# Editing a minibinder against a MerR-type helix-turn-helix protein

The starting design was a helical minibinder of 91 residues that laid its first two helices against the target, an HTH merR-type domain-containing protein from Pseudomonadota.

Target sequence: MKIGELAEKTDCPVQTIRYYEREGLLPEPARTEGNYRLYGDTHLERLSIIRRCRSLDMTLDEIRTLLRFRDAPEENCAEVNILLDSHIGHVAARISELKALEKELKQLRQTCNEVNAAKDCGILNNLATESAAPARSKKTKTGHVHGSHARSAN

Starting design: GRREEELNRELDEFIRVNGALMARDGVTPSAAERAEMMEDFAEDLREFGFDLTPEEAARLVAERHEENPALRNDPAMRAFVDEILAAMAEQ

Predicted structure:
Amino acid sequence: MKIGELAEKTDCPVQTIRYYEREGLLPEPARTEGNYRLYGDTHLERLSIIRRCRSLDMTLDEIRTLLRFRDAPEENCAEVNILLDSHIGHVAARISELKALEKELKQLRQTCNEVNAAKDCGILNNLATESAAPARSKKTKTGHVHGSHARSAN
Amino acid sequence: GRREEELNRELDEFIRVNGALMARDGVTPSAAERAEMMEDFAEDLREFGFDLTPEEAARLVAERHEENPALRNDPAMRAFVDEILAAMAEQ
């Protein structure tokens, strides 16, 4: 199939498919006599696996490891189990961080129960005062959330 | 319409992927590499049903970057688009 058909079937942007090829996650496609890239069932299956792993918040390196074991089905899966256990641990840590953030936002919300002018807003005043608050000693940061945008999130 | 959204999705992903790669690798593509990137992107778009020249695709990349605040405000995305714009000016 052509790349456009593969993109539609997998709900994956063409540029993302091309990126996975360059990163070695997908095999290089054959070329037709018309010089189009020809994708097959192998590409469709691997993209489905990659998409599933991405939805579980796995990194490309973690996905590369899983695909390596898929390519060598005679090997035991002990390394895969270790990788998944490590990823579960990372997810659990993120849940703990988000719970702490939720508590902090609820406390911040409690500083203002009415509509006020911005200069009298307890939320805005609290953000200005707490901007120097120390981070937690563990890997978790609290306070100063300036949006969970990709620029600063990872 | 819907085709326009599909094109915008590809333009956005092209910027995101290549901006991230340029930032990760710390390497600025040469003029020849940029020209090849735009030819390859235009070919991908043609196979996806958008009949564009490499020059037209490059112009749309620059326009889309300015229209999308998430891309415009990201230093890596801006650095990549600046390289594409520099190549266009040299033609």

On the binder's first helix, E10, E13 and F14 gathered around the target's P13 to T16 stretch, while V17 and L21 rested against target Y19. On the second helix, D40, E43 and D44 formed salt bridges with an arginine patch made of target R18, R31 and R37. Binder E47 and F48 reached toward the target's N-terminus.

All structures and outcomes here were computed, and none was confirmed by experiment. Each trial edited the best design so far, beginning with this one.

1. The edits N18H, D44E, E47I and A70T together sharply reduced predicted binding. Binder D44 had bridged target R18 and R37, and binder E47 had lain against target I3 and Y36. The variant could not be placed reliably, so disruption of these contacts is only a plausible cause.

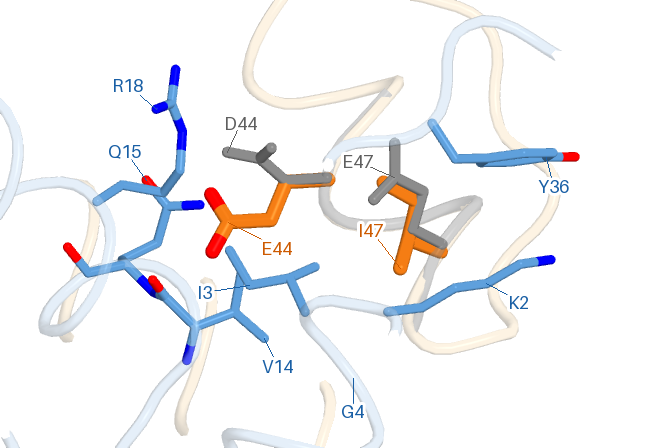
D44E and E47I near target I3, R18 and Y36, with old side chains in gray, new ones in orange and target residues in blue. The close-ups each come from a single predicted structure, whose polar contacts are dashed; the discussion ignores those that don't recur across predictions.

2. A23E left predicted binding essentially unchanged. Neither alanine nor glutamate at this first-helix position kept in contact with the target, so the new charge apparently had no partner. The edit was not kept.

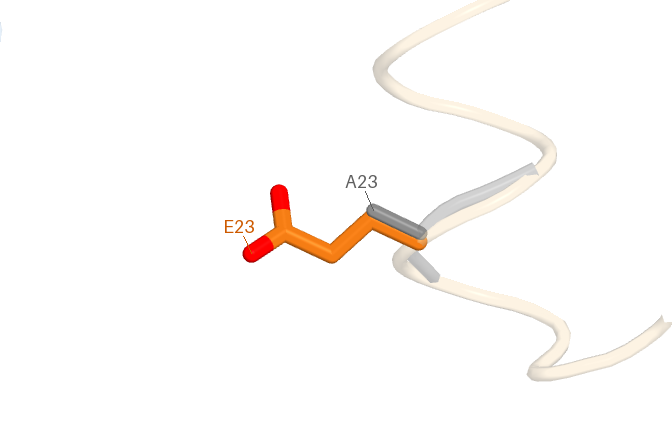
A23E, with no target residue close enough to draw.

3. With L21W, predicted binding was reduced. Leucine had sat against target Y19, whereas tryptophan only grazed target E23. The bulky ring probably did not fit beside the tyrosine, and a new hydrogen bond from binder N18 to target R22 did not make up the difference.

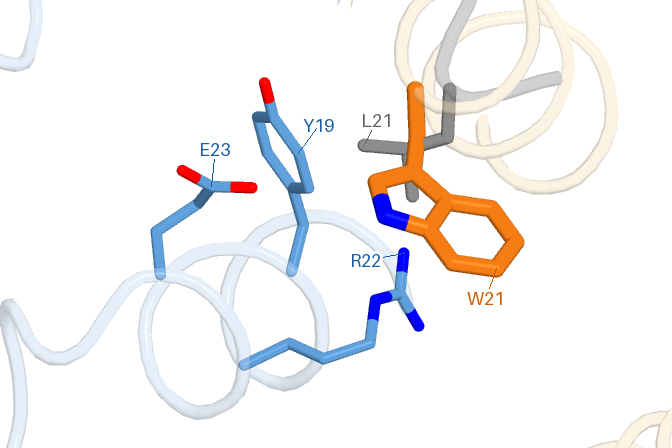
L21W beside target Y19, R22 and E23.

4. Combining R9Y, E47Y, F48S and P75D greatly reduced predicted binding. Binder R9 had paired with target D11, while binder E47 and F48 had covered target I3, G4, V14 and Y36; binder P75 had no lasting contact. No dependable pose emerged, and the loss cannot be assigned to one edit.

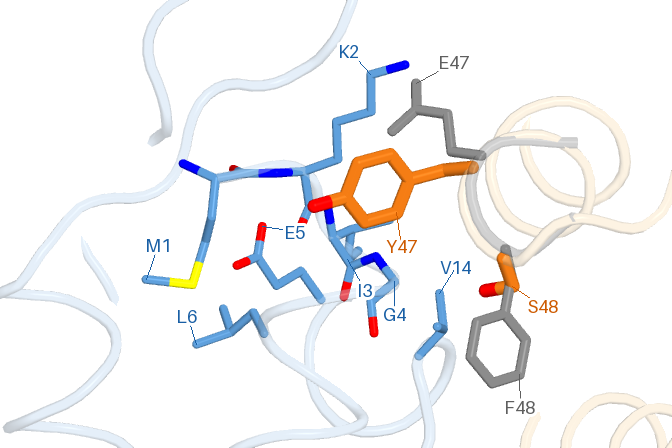
E47Y and F48S near target K2, I3, G4 and V14.

5. A70E made no real difference to predicted binding and was set aside. This position lay on the binder's fourth helix, where neither side chain engaged the target consistently.

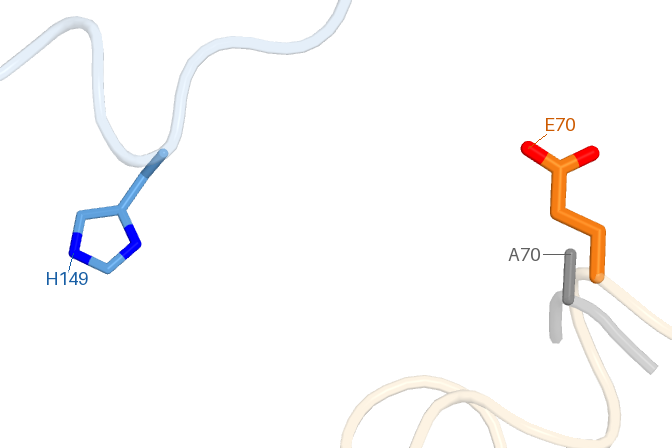
A70E with target H149.

6. After the charge reversal R9E, predicted binding stayed about the same. The salt bridge to target D11 disappeared, but glutamate still leaned on target P13, suggesting that the bridge had contributed little. The arginine was retained.

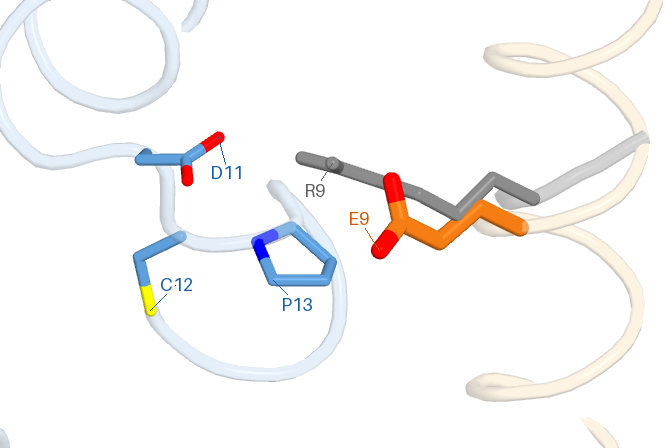
R9E beside target D11, C12 and P13.

7. E10D, L21K, D44L and F48L, made together, reduced predicted binding by a wide margin. All four positions had touched the target, with binder E10 hydrogen bonding to the backbone of target V14 and Q15. A shorter acid might not reach that backbone, and leucine at binder position 44 cannot form salt bridges, but the variant's placement was too uncertain to check either idea.

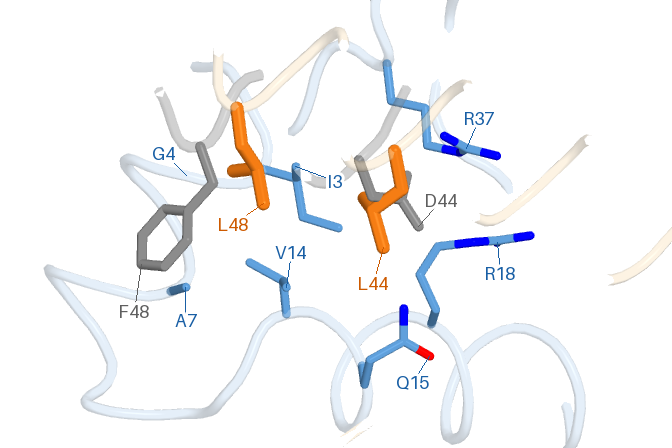
D44L and F48L among target G4, V14, R18 and R37.

8. D44A alone caused a large reduction in predicted binding. The aspartate had formed salt bridges with target R18 and R37 and a hydrogen bond with target Q15. Alanine can do neither, and the binder no longer had a well-defined pose. This acid therefore looked like an anchor, and its replacement could also account for trials 1 and 7.

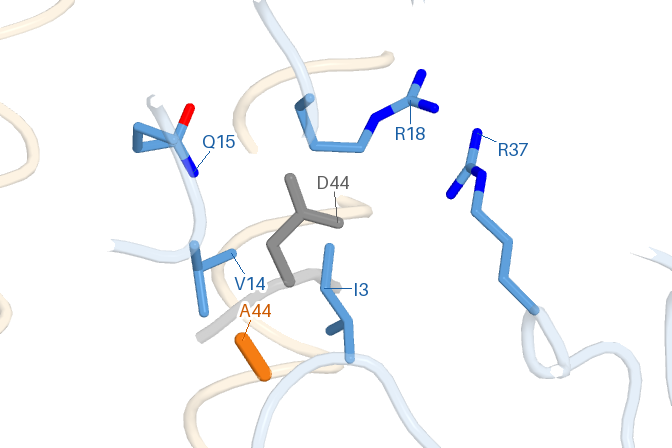
D44A facing target Q15, R18 and R37.

9. The set E13D, F14I, F41D and E43R strongly reduced predicted binding. Binder E13, F14 and F41 had surrounded target Q15, and binder E43 had paired with target R31. Removing two aromatic rings and pointing a positive charge at an arginine could both hurt, although there was no trustworthy structure to show it.

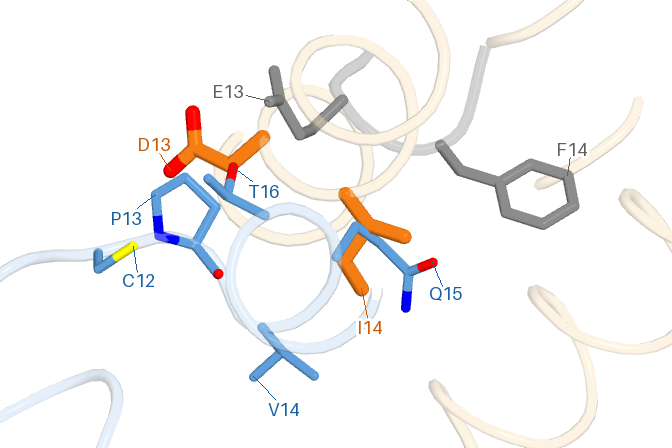
E13D and F14I near target P13, Q15 and T16.

10. L21A improved predicted binding, giving a new best design so far. Alanine still touched target Y19, and the binder shifted. Binder V17 gained contact with target Q15 and binder N18 hydrogen bonded to target R22, while binder R9 let go of target D11 and P13. The smaller side chain may have allowed a better overall seating, even though it brought binder R24 near the like charge of target R54.

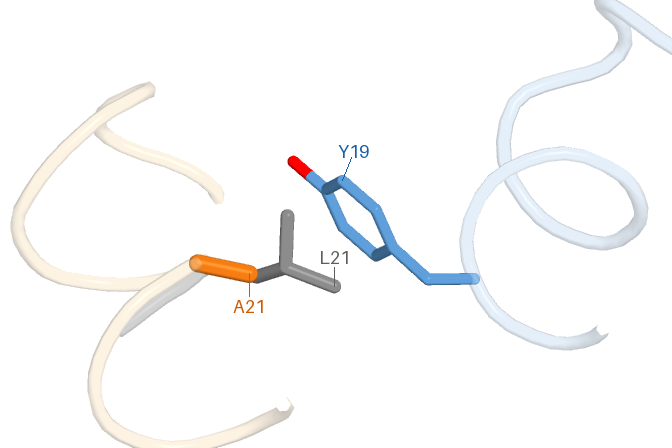
L21A next to target Y19.

11. E4R, N18P, A21L and V27I together improved predicted binding, and all four were carried forward. Proline at binder position 18 exchanged the hydrogen bond to target R22 for packing against target Q15. The restored leucine touched target T16 and Y19 and made a backbone hydrogen bond to that tyrosine, which binder M22 now also reached. In the binder's loop, I27 met target Y19 and E23 as valine had, while binder R4 stayed clear of the interface.

Proline often bends a helix, so it may have reshaped this one in a way that suited leucine again, but the trial did not separate the edits.

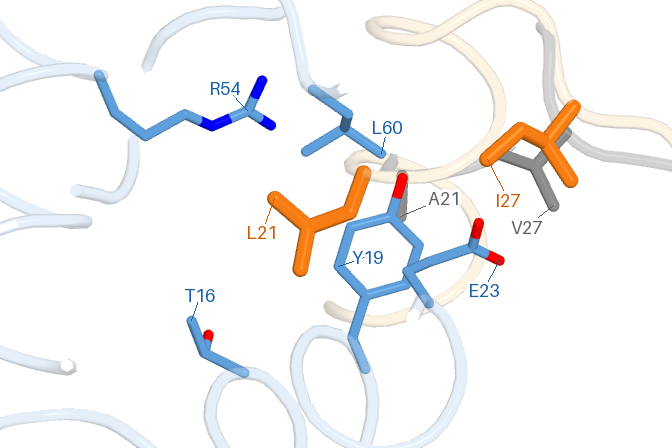
V27I and A21L among target T16, Y19, E23, R54 and L60.

12. With F14I, R24N, E43T and D44L, predicted binding was heavily reduced. Binder F14 had touched target Q15, and binder R24 had been bonding to target D57 and the backbone of target R54. Binder E43 and D44 had held the arginine patch. The variant had no reliable placement, and losing both acids is a likely contributor, given trial 8.

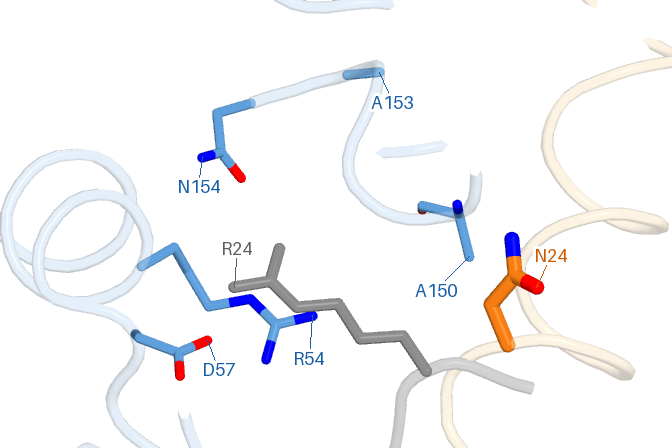
R24N near target R54, D57, A153 and N154.

13. The single edit P18D reduced predicted binding steeply. Proline had rested on target Q15, but aspartate found no stable partner. Binder E13 also lost its hydrogen bonds to the backbone of target V14 and Q15, and binder V17 left target T16. Contacts gained elsewhere, including those of binder F41 and D44 with target Q15, did not compensate. The proline thus seemed to help position the neighboring stretch of helix, though the added charge may also have mattered.

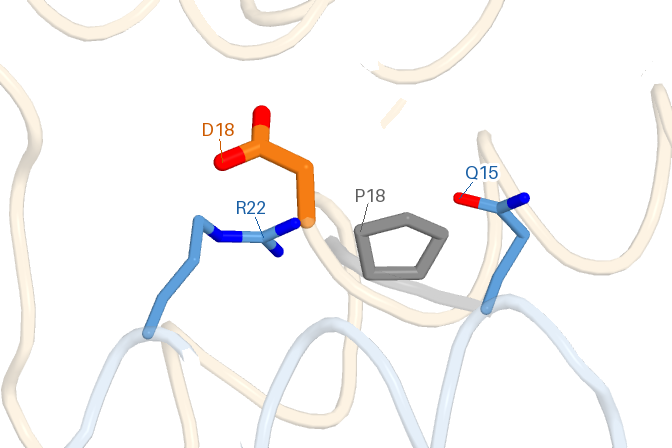
P18D with target Q15 and R22.

14. F48Q left predicted binding roughly where it was and was not adopted. The phenylalanine had covered target I3, G4 and V14, none of which glutamine held on to. Binder D44 gained a salt bridge to target R37, which may have offset the loss, or the ring may have contributed less than its contacts implied.

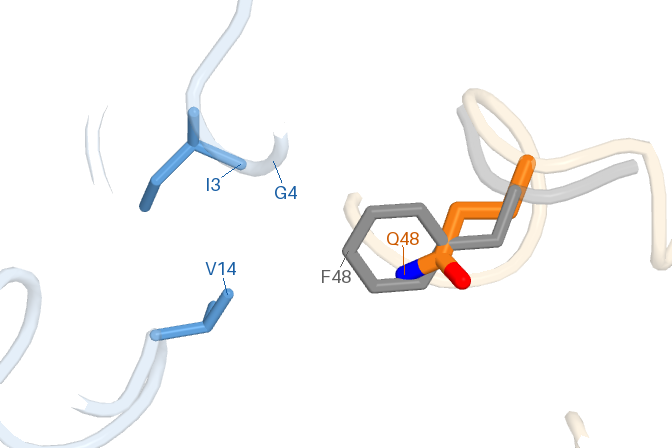
F48Q beside target I3, G4 and V14.

15. For E36Q, predicted binding was effectively unchanged, and the glutamate stayed. Unlike the acids farther along the second helix, this residue had no persistent contact with the target before or after the edit, which probably made its charge dispensable.

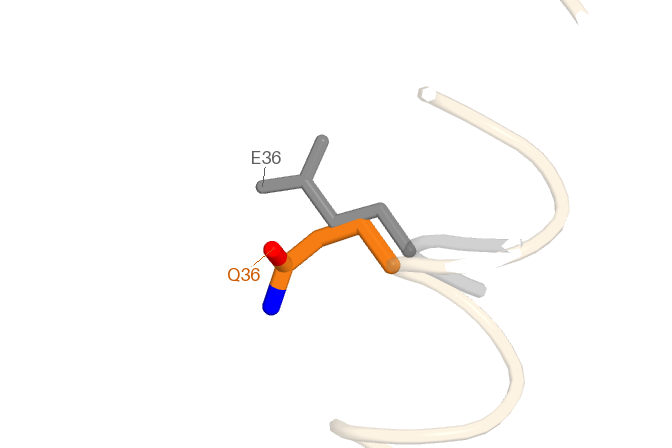
E36Q, with no target residue within drawing distance.

16. M22N neither improved nor reduced predicted binding appreciably, and it was not kept. Methionine had lain against target Y19, which asparagine only brushed. With binder L21, D25 and I27 also around that ring, the methionine may have been redundant.

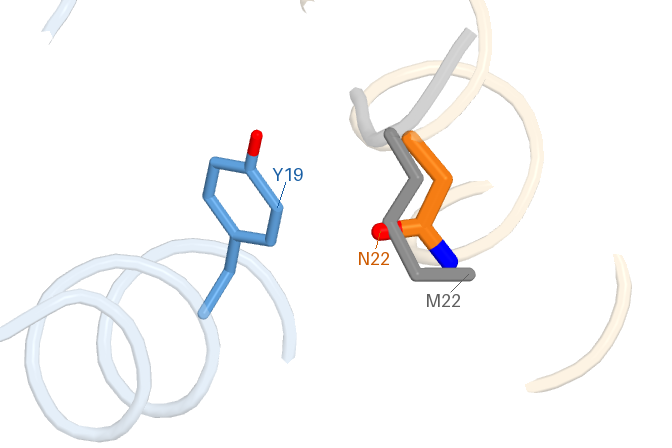
M22N next to target Y19.

The best design overall came from trial 11, and its predicted binding was greatly improved over the start. Because binder position 21 had returned to leucine, its net edits were just E4R, N18P and V27I.

Final design: GRRREELNRELDEFIRVPGALMARDGITPSAAERAEMMEDFAEDLREFGFDLTPEEAARLVAERHEENPALRNDPAMRAFVDEILAAMAEQ

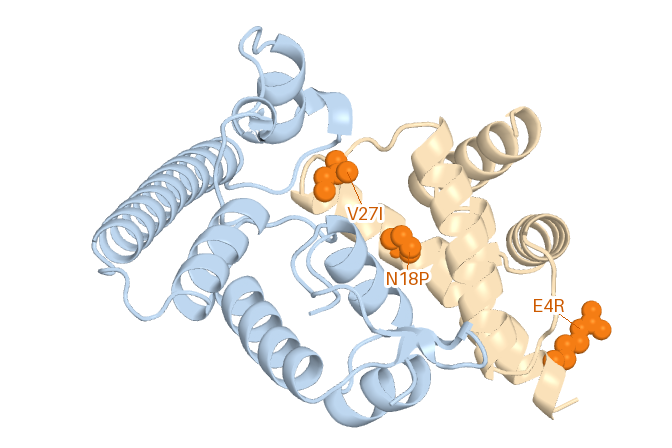
The final complex, with the target in pale blue, the binder in pale orange and the side chains that differ from the start as orange spheres.

Against this target, the predictions favored acidic side chains at binder positions 40, 43 and 44, facing target R18, R31 and R37. The evidence was clearest for D44, since every variant that replaced it fared far worse, including one with glutamate among other edits.

They also favored a close fit around target Q15, with binder E13 bonding to the target backbone and binder F14, V17 and P18 supplying nonpolar surface. Target Y19 was best served by modest nonpolar side chains, such as binder L21 and I27, with the preferred size at position 21 apparently depending on its neighbors. Nearby, binder R24 and D25 offered complementary charges to target D57 and R54, though neither was tested alone.

The predictions argued against removing the acid at binder position 44, putting tryptophan at 21 or exchanging the proline at 18 for aspartate. Binder positions 9, 22, 23, 36, 48 and 70 each tolerated the polar or charged replacement that was tried alone, without gaining from it.